The surface this binder covers is a stretch of β-sheet and its flanking loops on the Gnk2-homologous domain of Arabidopsis thaliana cysteine-rich receptor-like protein kinase 2. It mixes aromatic and aliphatic side chains with several arginines. The binder is a nanobody of 116 residues. None of these designs has been made or assayed; structures and outcomes alike are computed.

Target sequence: KGPEDSIVCGNTTRKNKTFGDAVRQGLRNAVTEASGTGGYARASAKAGESESESAFVLANCWRTLSPDSCKQCLENASASVVKGCLPWSEGRALHTGCFLRYSDQDF

Starting nanobody: QLQLVESGGGLVQAGGSLRLSCTASGSASEMGWFRQGPGKEREFVAVIFVEDGSTYYVDSVKGRFTISRDNAKNTLYLQMNSLKSEDTAVYYCAARRYRDGPREYWGKGTRVTVSS

Predicted complex (target, then binder):
Amino acid sequence: KGPEDSIVCGNTTRKNKTFGDAVRQGLRNAVTEASGTGGYARASAKAGESESESAFVLANCWRTLSPDSCKQCLENASASVVKGCLPWSEGRALHTGCFLRYSDQDF
Amino acid sequence: QLQLVESGGGLVQAGGSLRLSCTASGSASEMGWFRQGPGKEREFVAVIFVEDGSTYYVDSVKGRFTISRDNAKNTLYLQMNSLKSEDTAVYYCAARRYRDGPREYWGKGTRVTVSS
Repeated sequence: KGPEDSIVCGNTTRKNKTFGDAVRQGLRNAVTEASGTGGYARASAKAGESESESAFVLANCWRTLSPDSCKQCLENASASVVKGCLPWSEGRALHTGCFLRYSDQDF
Repeated sequence: QLQLVESGGGLVQAGGSLRLSCTASGSASEMGWFRQGPGKEREFVAVIFVEDGSTYYVDSVKGRFTISRDNAKNTLYLQMNSLKSEDTAVYYCAARRYRDGPREYWGKGTRVTVSS
């Protein structure tokens, strides 16, 4: 089961459930902020007490998307990267007009 | 500042091919091509993620267009094959640097006309 055309996963380290939960929280925060404030957000979330378990996320829409299209694009991209890439340490979704990435490294 | 300069546009017969180039004055996180046809809004065509070369295309060009990049020259390409009259548009190179926030960089465009 490989990645779909719209997703690319980093396969360097298999993470645990705590990291996955941090990714989901970071993505919710980033998608909400980007959808509400102009198509761009960065967020992070800690997956416990260690900084080595932090998740870093970016959500971004090209300005050719309307606010509603940006929200829909990012929600779909978030769902795709979670389904397709966790529990791995890196995931990216490239969709028509939007981009979304999570990583265990600050980028 | 990131400057983008497109070239390679022109007149071509349907079924033909054309290669567009976009020279960037520096590196970017994501680069892509957009187009604006007569009487239409600017639309997404293709994007490449610079870090690992992964790509994404709008459905109408899949199998016909190929986006690629030359890292040494900071040059983005769009190879357009099996051209159709509906591909007639001004093609724009675009880029983003994730550290620059929501800022988008756009070229001035290069015109492609596909005659029947």

Numbering is sequential along each chain and follows no antibody scheme. At the start, binder Glu30, Phe34, Ala94, Arg96, Glu104 and Trp106 surround target Trp62, a loop residue. Binder Phe49, Tyr56 and Tyr98 lie against the strands, while binder Glu51 and Asp52 form salt bridges with target Arg101 and Arg92, respectively. Every substitution is in the binder, and each mutant is built from and compared with the baseline, the best design so far.

The first mutant combines p.Phe49Asp, p.Thr55Lys and p.Glu104Trp. Phe49 rests on target Arg92 and Phe99, and Thr55 has no steady partner. Glu104 touches target Trp62 and holds target Arg63 through a salt bridge and a hydrogen bond to its backbone. With these changes, the binder ends up with far worse predicted binding. No reliable pose emerges, so the cause is uncertain, though placing a carboxylate against a phenyl ring is plausibly costly.

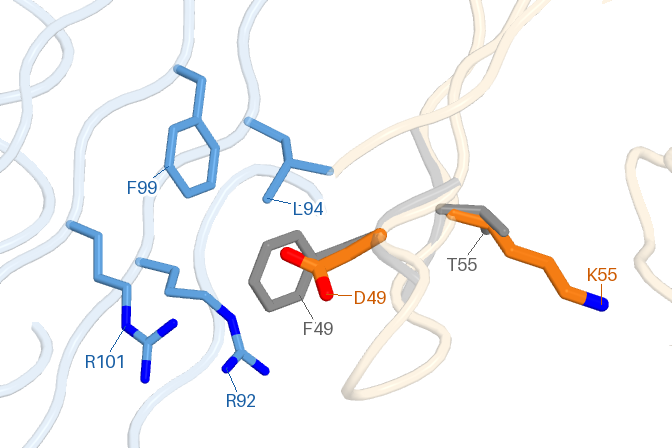
Substitutions p.Phe49Asp and p.Thr55Lys laid onto the earlier pose, with old side chains gray, new ones orange, and target Arg92, Leu94, Phe99 and Arg101 blue. Here and below, any dashes link polar atoms that lie close in one sampled model; the description keeps to bonds found in a majority of the models.

Next come p.Glu30Asp, p.Phe49Ile and p.Glu104Tyr. Glu30 touches and hydrogen-bonds to target Trp62, while Phe49 and Glu104 have the partners just described. Note on this trio: it greatly weakens predicted affinity. The complex cannot be modelled with confidence. Keeping position 30 acidic and position 49 hydrophobic is evidently not enough in this combination.

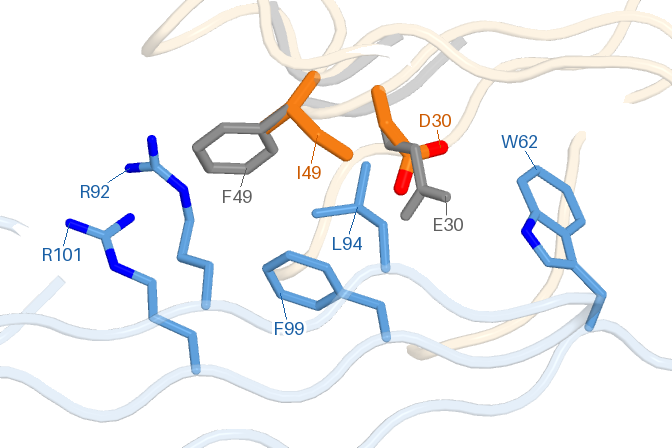
Substitutions p.Phe49Ile and p.Glu30Asp laid onto the earlier pose, near target Trp62, Arg92 and Phe99.

On its own, p.Glu30Leu replaces the acid beside target Trp62 with a hydrocarbon side chain. Set against the baseline, this mutant is predicted to bind better, and it becomes the new baseline. Leu30 now lies against target Phe99. Elsewhere, binder Tyr56 gains a hydrogen bond to the backbone of target Glu4, and binder Tyr98 gains one to target Arg101. The hydrophobic contact and new bonds seem to outweigh binder Trp106 leaving target Trp62 and binder Arg42 approaching the like charge of target Arg63.

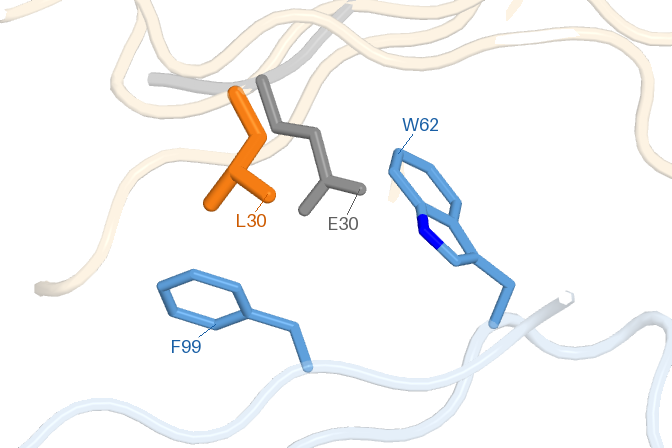
Substitution p.Glu30Leu with target Trp62 and Phe99.

The substitution p.Arg96Gln shortens and neutralizes a side chain that lies along target Asn60 and Trp62. As for its effect, the binder is expected to bind worse. Gln96 hydrogen-bonds to target Asn60 and still touches Trp62, but binder Trp106 loses a contact with target Arg63. The hydrogen bond may not repay the reduced packing in this setting.

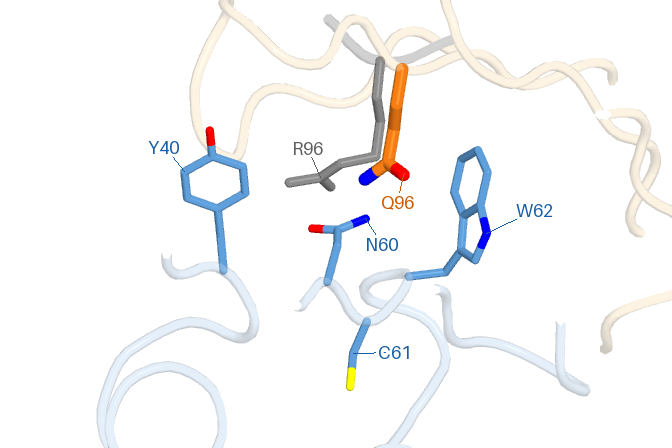
Substitution p.Arg96Gln with target Tyr40, Asn60, Cys61 and Trp62.

A charge reversal, p.Arg99Glu, alters a residue that forms a salt bridge with target Asp106, bonds to the backbone of target Phe107 and sits near the like charge of target Arg42. Note on this reversal: it weakens computed affinity. Glu99 finds no lasting partner, and the backbone of binder Tyr98 loses its hydrogen bond to target Tyr40. Relieving the repulsion is apparently worth less than the interactions given up.

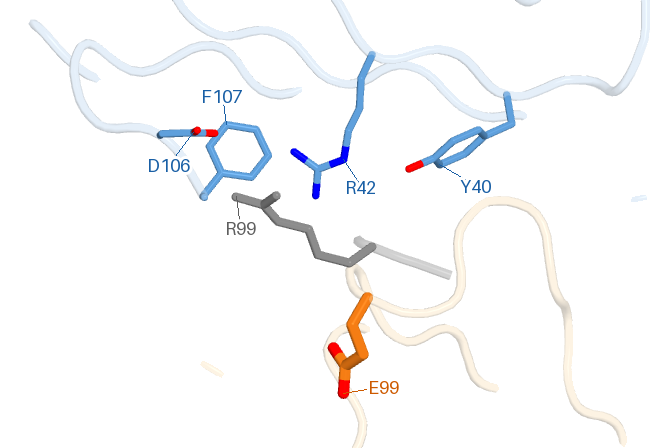
Substitution p.Arg99Glu with target Tyr40, Arg42, Asp106 and Phe107.

Another mutant joins p.Arg96Gln with p.Tyr98Leu and p.Pro102Leu, all in the nanobody's third binding loop. Arg96 contacts target Asn60 and Trp62, and Pro102 contacts target Tyr40. Tyr98 covers target Leu58, Phe99 and Phe107 and hydrogen-bonds to target Arg101. Compared with the baseline, its modelled binding is judged better, and all three substitutions are carried forward alongside Leu30.

Leu98 keeps the backbone hydrogen bonds to target Tyr40 and Arg42 and nestles among target Tyr40, Leu58, Asn60 and Phe99. Leu102 stays on target Tyr40, and Gln96 bonds to target Asn60. Binder Val47 and Phe49 also reach target Leu94, and binder Ser54 bonds to target Arg92, although binder Tyr56 loses its hydrogen bonds. Since Gln96 alone is unfavorable, one or both leucines probably improve the fit, but their shares cannot be separated.

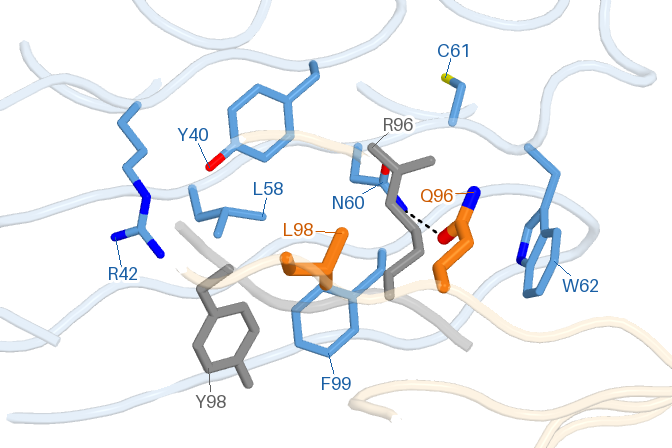
Substitutions p.Tyr98Leu and p.Arg96Gln with target Tyr40, Leu58, Asn60, Trp62 and Phe99.

The following mutant carries p.Ser54Val, p.Arg99Lys and p.Leu102Phe. Ser54 touches target Asp5 and bonds to target Arg92, the backbone of Arg99 now bonds to target Arg42, and Leu102 leans on target Tyr40. Here the binder ends up with worse predicted binding. Val54 shifts to target Val8, Lys99 has no stable contact, and Phe102 spreads over target Tyr40, Leu58, Asn60 and Phe99. The salt bridge from binder Glu51 disappears, as does a backbone hydrogen bond between binder Thr55 and target Asp5. The wider packing seems not to cover these polar losses.

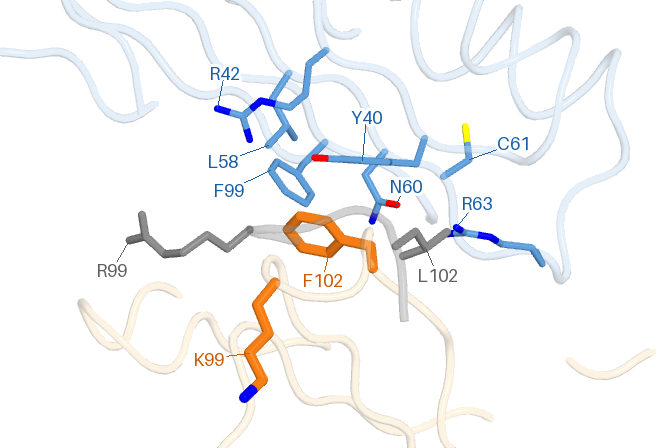
Substitutions p.Leu102Phe and p.Arg99Lys with target Tyr40, Arg42, Leu58, Asn60 and Phe99.

With p.Arg103Thr, the change falls on a residue that makes no sustained contact with the target. Note on this substitution: it leaves predicted affinity about as it is, and the baseline keeps Arg103. Thr103 likewise has no partner, which probably explains the tolerance. Binder Gln96 gains a bond to the backbone of target Cys61, while binder Thr55 loses its bond to target Asp5.

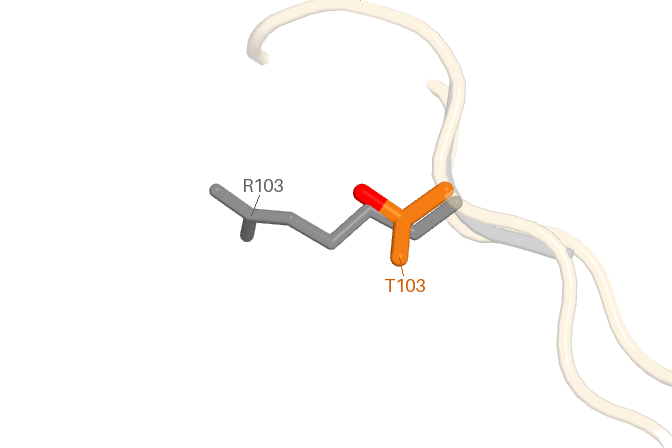
Substitution p.Arg103Thr, with no target residue near enough to draw.

The set p.Leu30Phe, p.Phe49Asn and p.Ser54Met faces the sheet and an adjoining loop. Leu30 touches target Phe99, Phe49 spans target Arg92, Leu94 and Phe99, and Ser54 meets target Asp5 and Arg92. Weighed against the baseline, this mutant's computed binding is far worse. It yields no trustworthy pose. A small amide in place of the ring at position 49 is a reasonable suspect, but either larger side chain could also interfere.

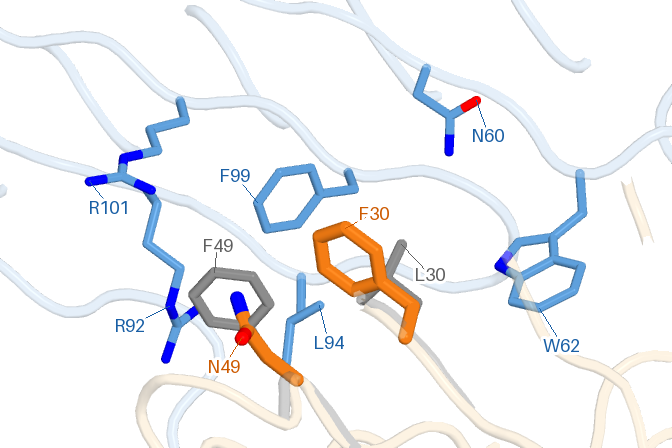
Substitutions p.Leu30Phe and p.Phe49Asn laid onto the earlier pose, near target Trp62, Arg92, Leu94 and Phe99.

Together, p.Phe49His, p.Glu51Leu and p.Asp52Asn change the ring over the sheet and neutralize the acids paired with target Arg101 and Arg92. As for this combination, the binder is predicted to bind far worse. Its placement on the target is unresolved. Neither leucine nor asparagine can form a salt bridge, so lost charge pairing likely contributes, perhaps along with the more polar ring.

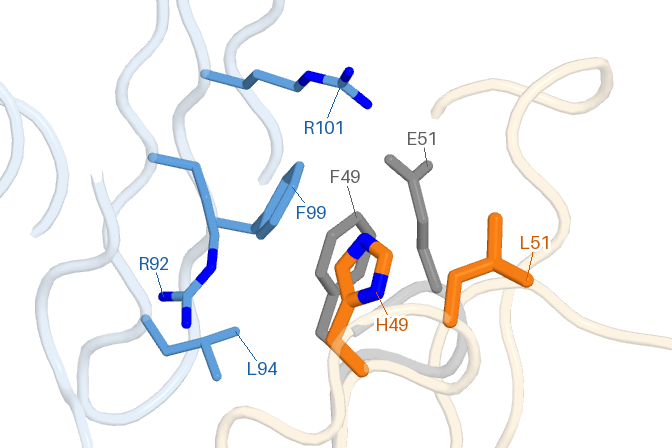
Substitutions p.Phe49His and p.Glu51Leu laid onto the earlier pose, near target Arg92, Leu94, Phe99 and Arg101.

The substitution p.Val47Ile adds one carbon to a side chain resting on target Leu94. Note on this addition: it sharply weakens modelled affinity. Ile47 keeps that contact and reaches target Trp62, but binder Arg42 leaves target Thr64, and the backbone bonds from binder Thr55 and Arg99 to target Asp5 and Arg42 are lost. The extra bulk may nudge the nanobody out of position, though the contacts do not fully explain so large a drop.

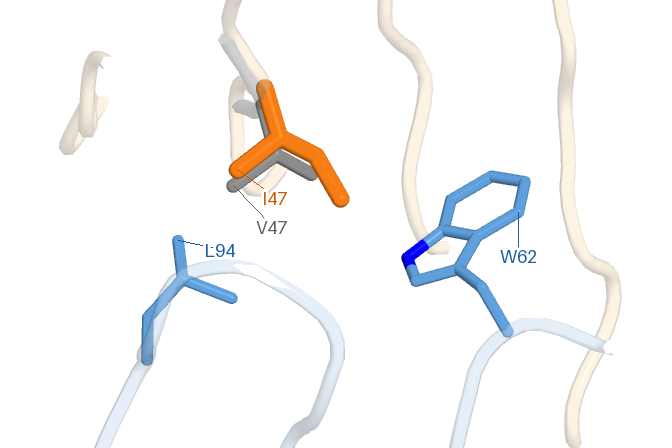
Substitution p.Val47Ile with target Trp62 and Leu94.

A further mutant has p.Phe49Met, p.Thr55Asp and p.Tyr56Trp. Phe49 covers target Arg92, Leu94 and Phe99, and Thr55 pairs backbone to backbone with target Asp5. Tyr56 lies among target Glu4, Ser6, Leu94, His95 and Thr96. Relative to the baseline, its binding is predicted to be far worse. There is no dependable pose to inspect. An acid near target Glu4 and Asp5 could be repelled, and either ring replacement could disturb the packing.

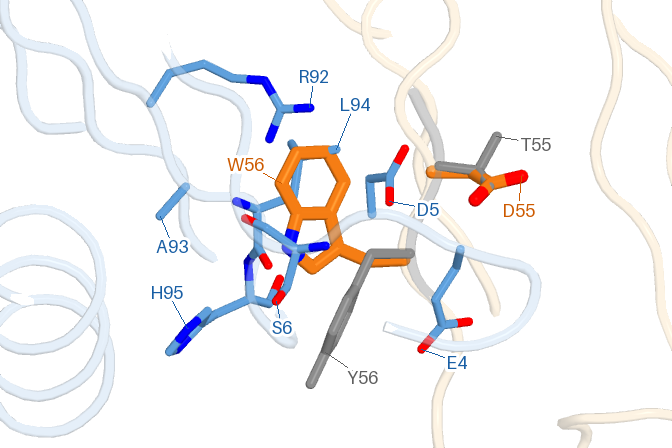
Substitutions p.Tyr56Trp and p.Thr55Asp laid onto the earlier pose, near target Glu4, Asp5, Ser6, Leu94 and His95.

The substitutions p.Ala94Met, p.Gly101Tyr and p.Glu104Tyr each enlarge a residue. Ala94 touches target Trp62, the backbone of Gly101 bonds to target Tyr40, and Glu104 contacts target Trp62 and Arg63. The binder ends up with far worse expected binding. New contacts cannot be assigned reliably, so crowding around target Trp62 and Tyr40 is only a possible explanation.

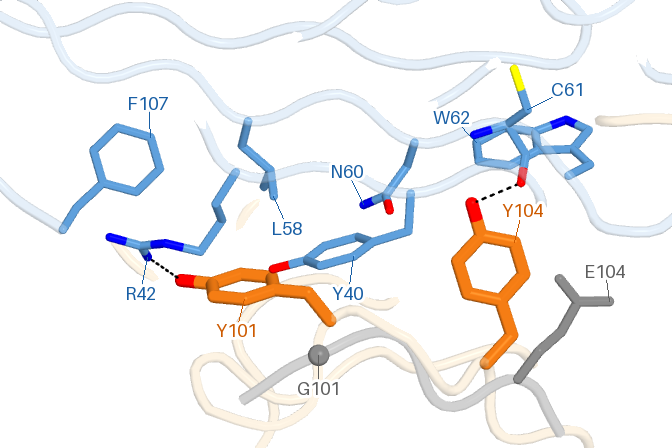
Substitutions p.Glu104Tyr and p.Gly101Tyr with target Tyr40, Arg42, Asn60 and Trp62.

In p.Gln96Ser, a short hydroxyl side chain replaces the amide that bonds to target Asn60 and touches target Trp62. Note on this exchange: it severely weakens predicted affinity. No convincing bound arrangement is found. Arginine and glutamine both reach target Trp62 from this position, and serine is probably too short to do so.

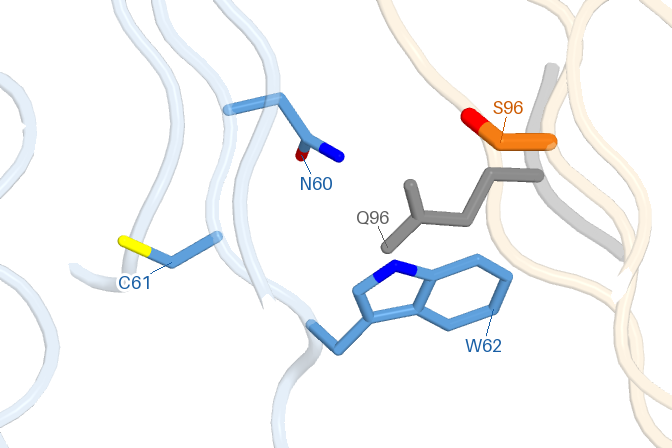
Substitution p.Gln96Ser with target Asn60, Cys61 and Trp62.

The substitution p.Gly101Met adds a side chain where only the backbone engages target Tyr40. Assessed against the baseline, this mutant has worse computed binding. Met101 settles on target Tyr40, Leu58 and Asn60, but across the interface binder Thr55 loses its bond to target Asp5, while binder Tyr56 and Lys62 lose their packing and salt bridge, respectively, with target Glu4. Filling space on one side may lift the other.

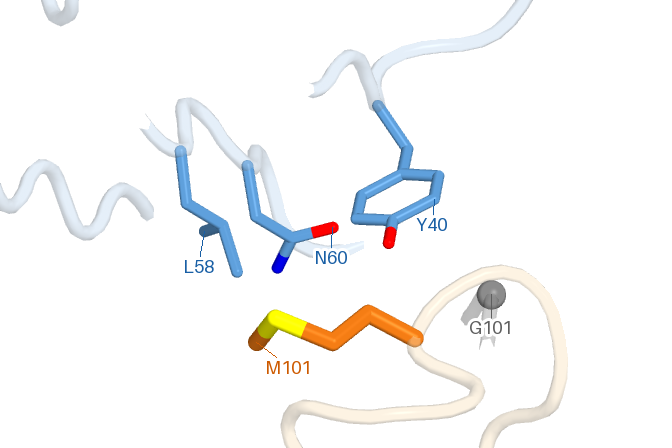
Substitution p.Gly101Met, with the old binder laid onto the new pose beside target Tyr40, Leu58 and Asn60.

Another combination is p.Asp52Gln, p.Ser54Phe and p.Gln96Ile. Asp52 and Ser54 both engage target Arg92, and Gln96 meets target Asn60 and Trp62. As for this mutant, it ends up binding far worse in the prediction. Its pose is too uncertain to read. Loss of the polar partners for target Arg92 and Asn60 is a plausible cause, with no single substitution isolated.

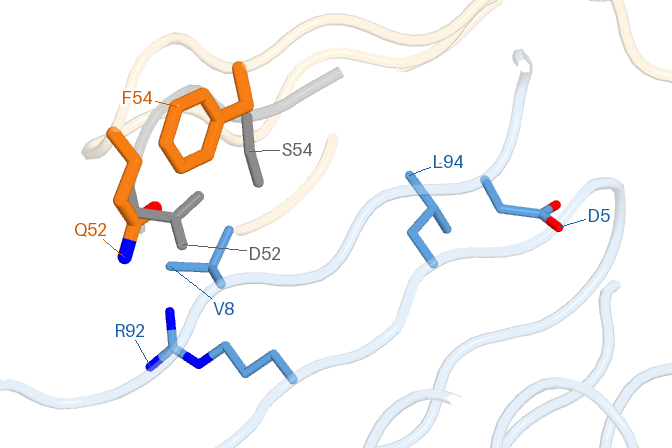
Substitutions p.Ser54Phe and p.Asp52Gln with target Asp5, Val8, Arg92 and Leu94.

The best design overall carries p.Glu30Leu, p.Arg96Gln, p.Tyr98Leu and p.Pro102Leu. It is predicted to bind far better than the starting nanobody, and its interface is modelled with confidence.

Final sequence: QLQLVESGGGLVQAGGSLRLSCTASGSASLMGWFRQGPGKEREFVAVIFVEDGSTYYVDSVKGRFTISRDNAKNTLYLQMNSLKSEDTAVYYCAAQRLRDGLREYWGKGTRVTVSS

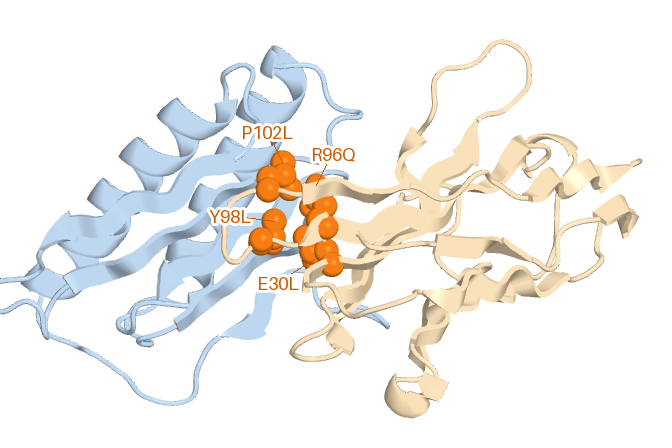
The whole final complex, with the target pale blue, the binder pale orange and side chains that differ from the start as orange spheres.

The predictions favor a binder that covers target Tyr40, Leu58, Leu94 and Phe99 with closely fitted hydrophobic side chains. Leucine at binder position 30 has direct support, while leucines at 98 and 102 are supported only as a group with Gln96. Position 96 appears to need enough length to reach target Asn60 and Trp62. Binder Phe49 and Glu104 are worth keeping, since every mutant replacing either fares far worse, although neither is changed alone.

Around that core, the favored models pair binder Glu51 and Asp52 with target Arg101 and Arg92. They hold the target's Glu4 to Ser6 loop through binder Thr55, Tyr56 and Lys62, and bond the backbone of binder residues 98, 99 and 101 to target Tyr40 and Arg42. Binder position 103 tolerates threonine. The changes to avoid are extra bulk at 47 or 101, a very short side chain at 96, an acid at 99 and, less certainly, removal of the acids facing the target's arginines. On this surface, added packing tends to lower predicted affinity when it costs the backbone hydrogen bonds and salt bridges at the rim.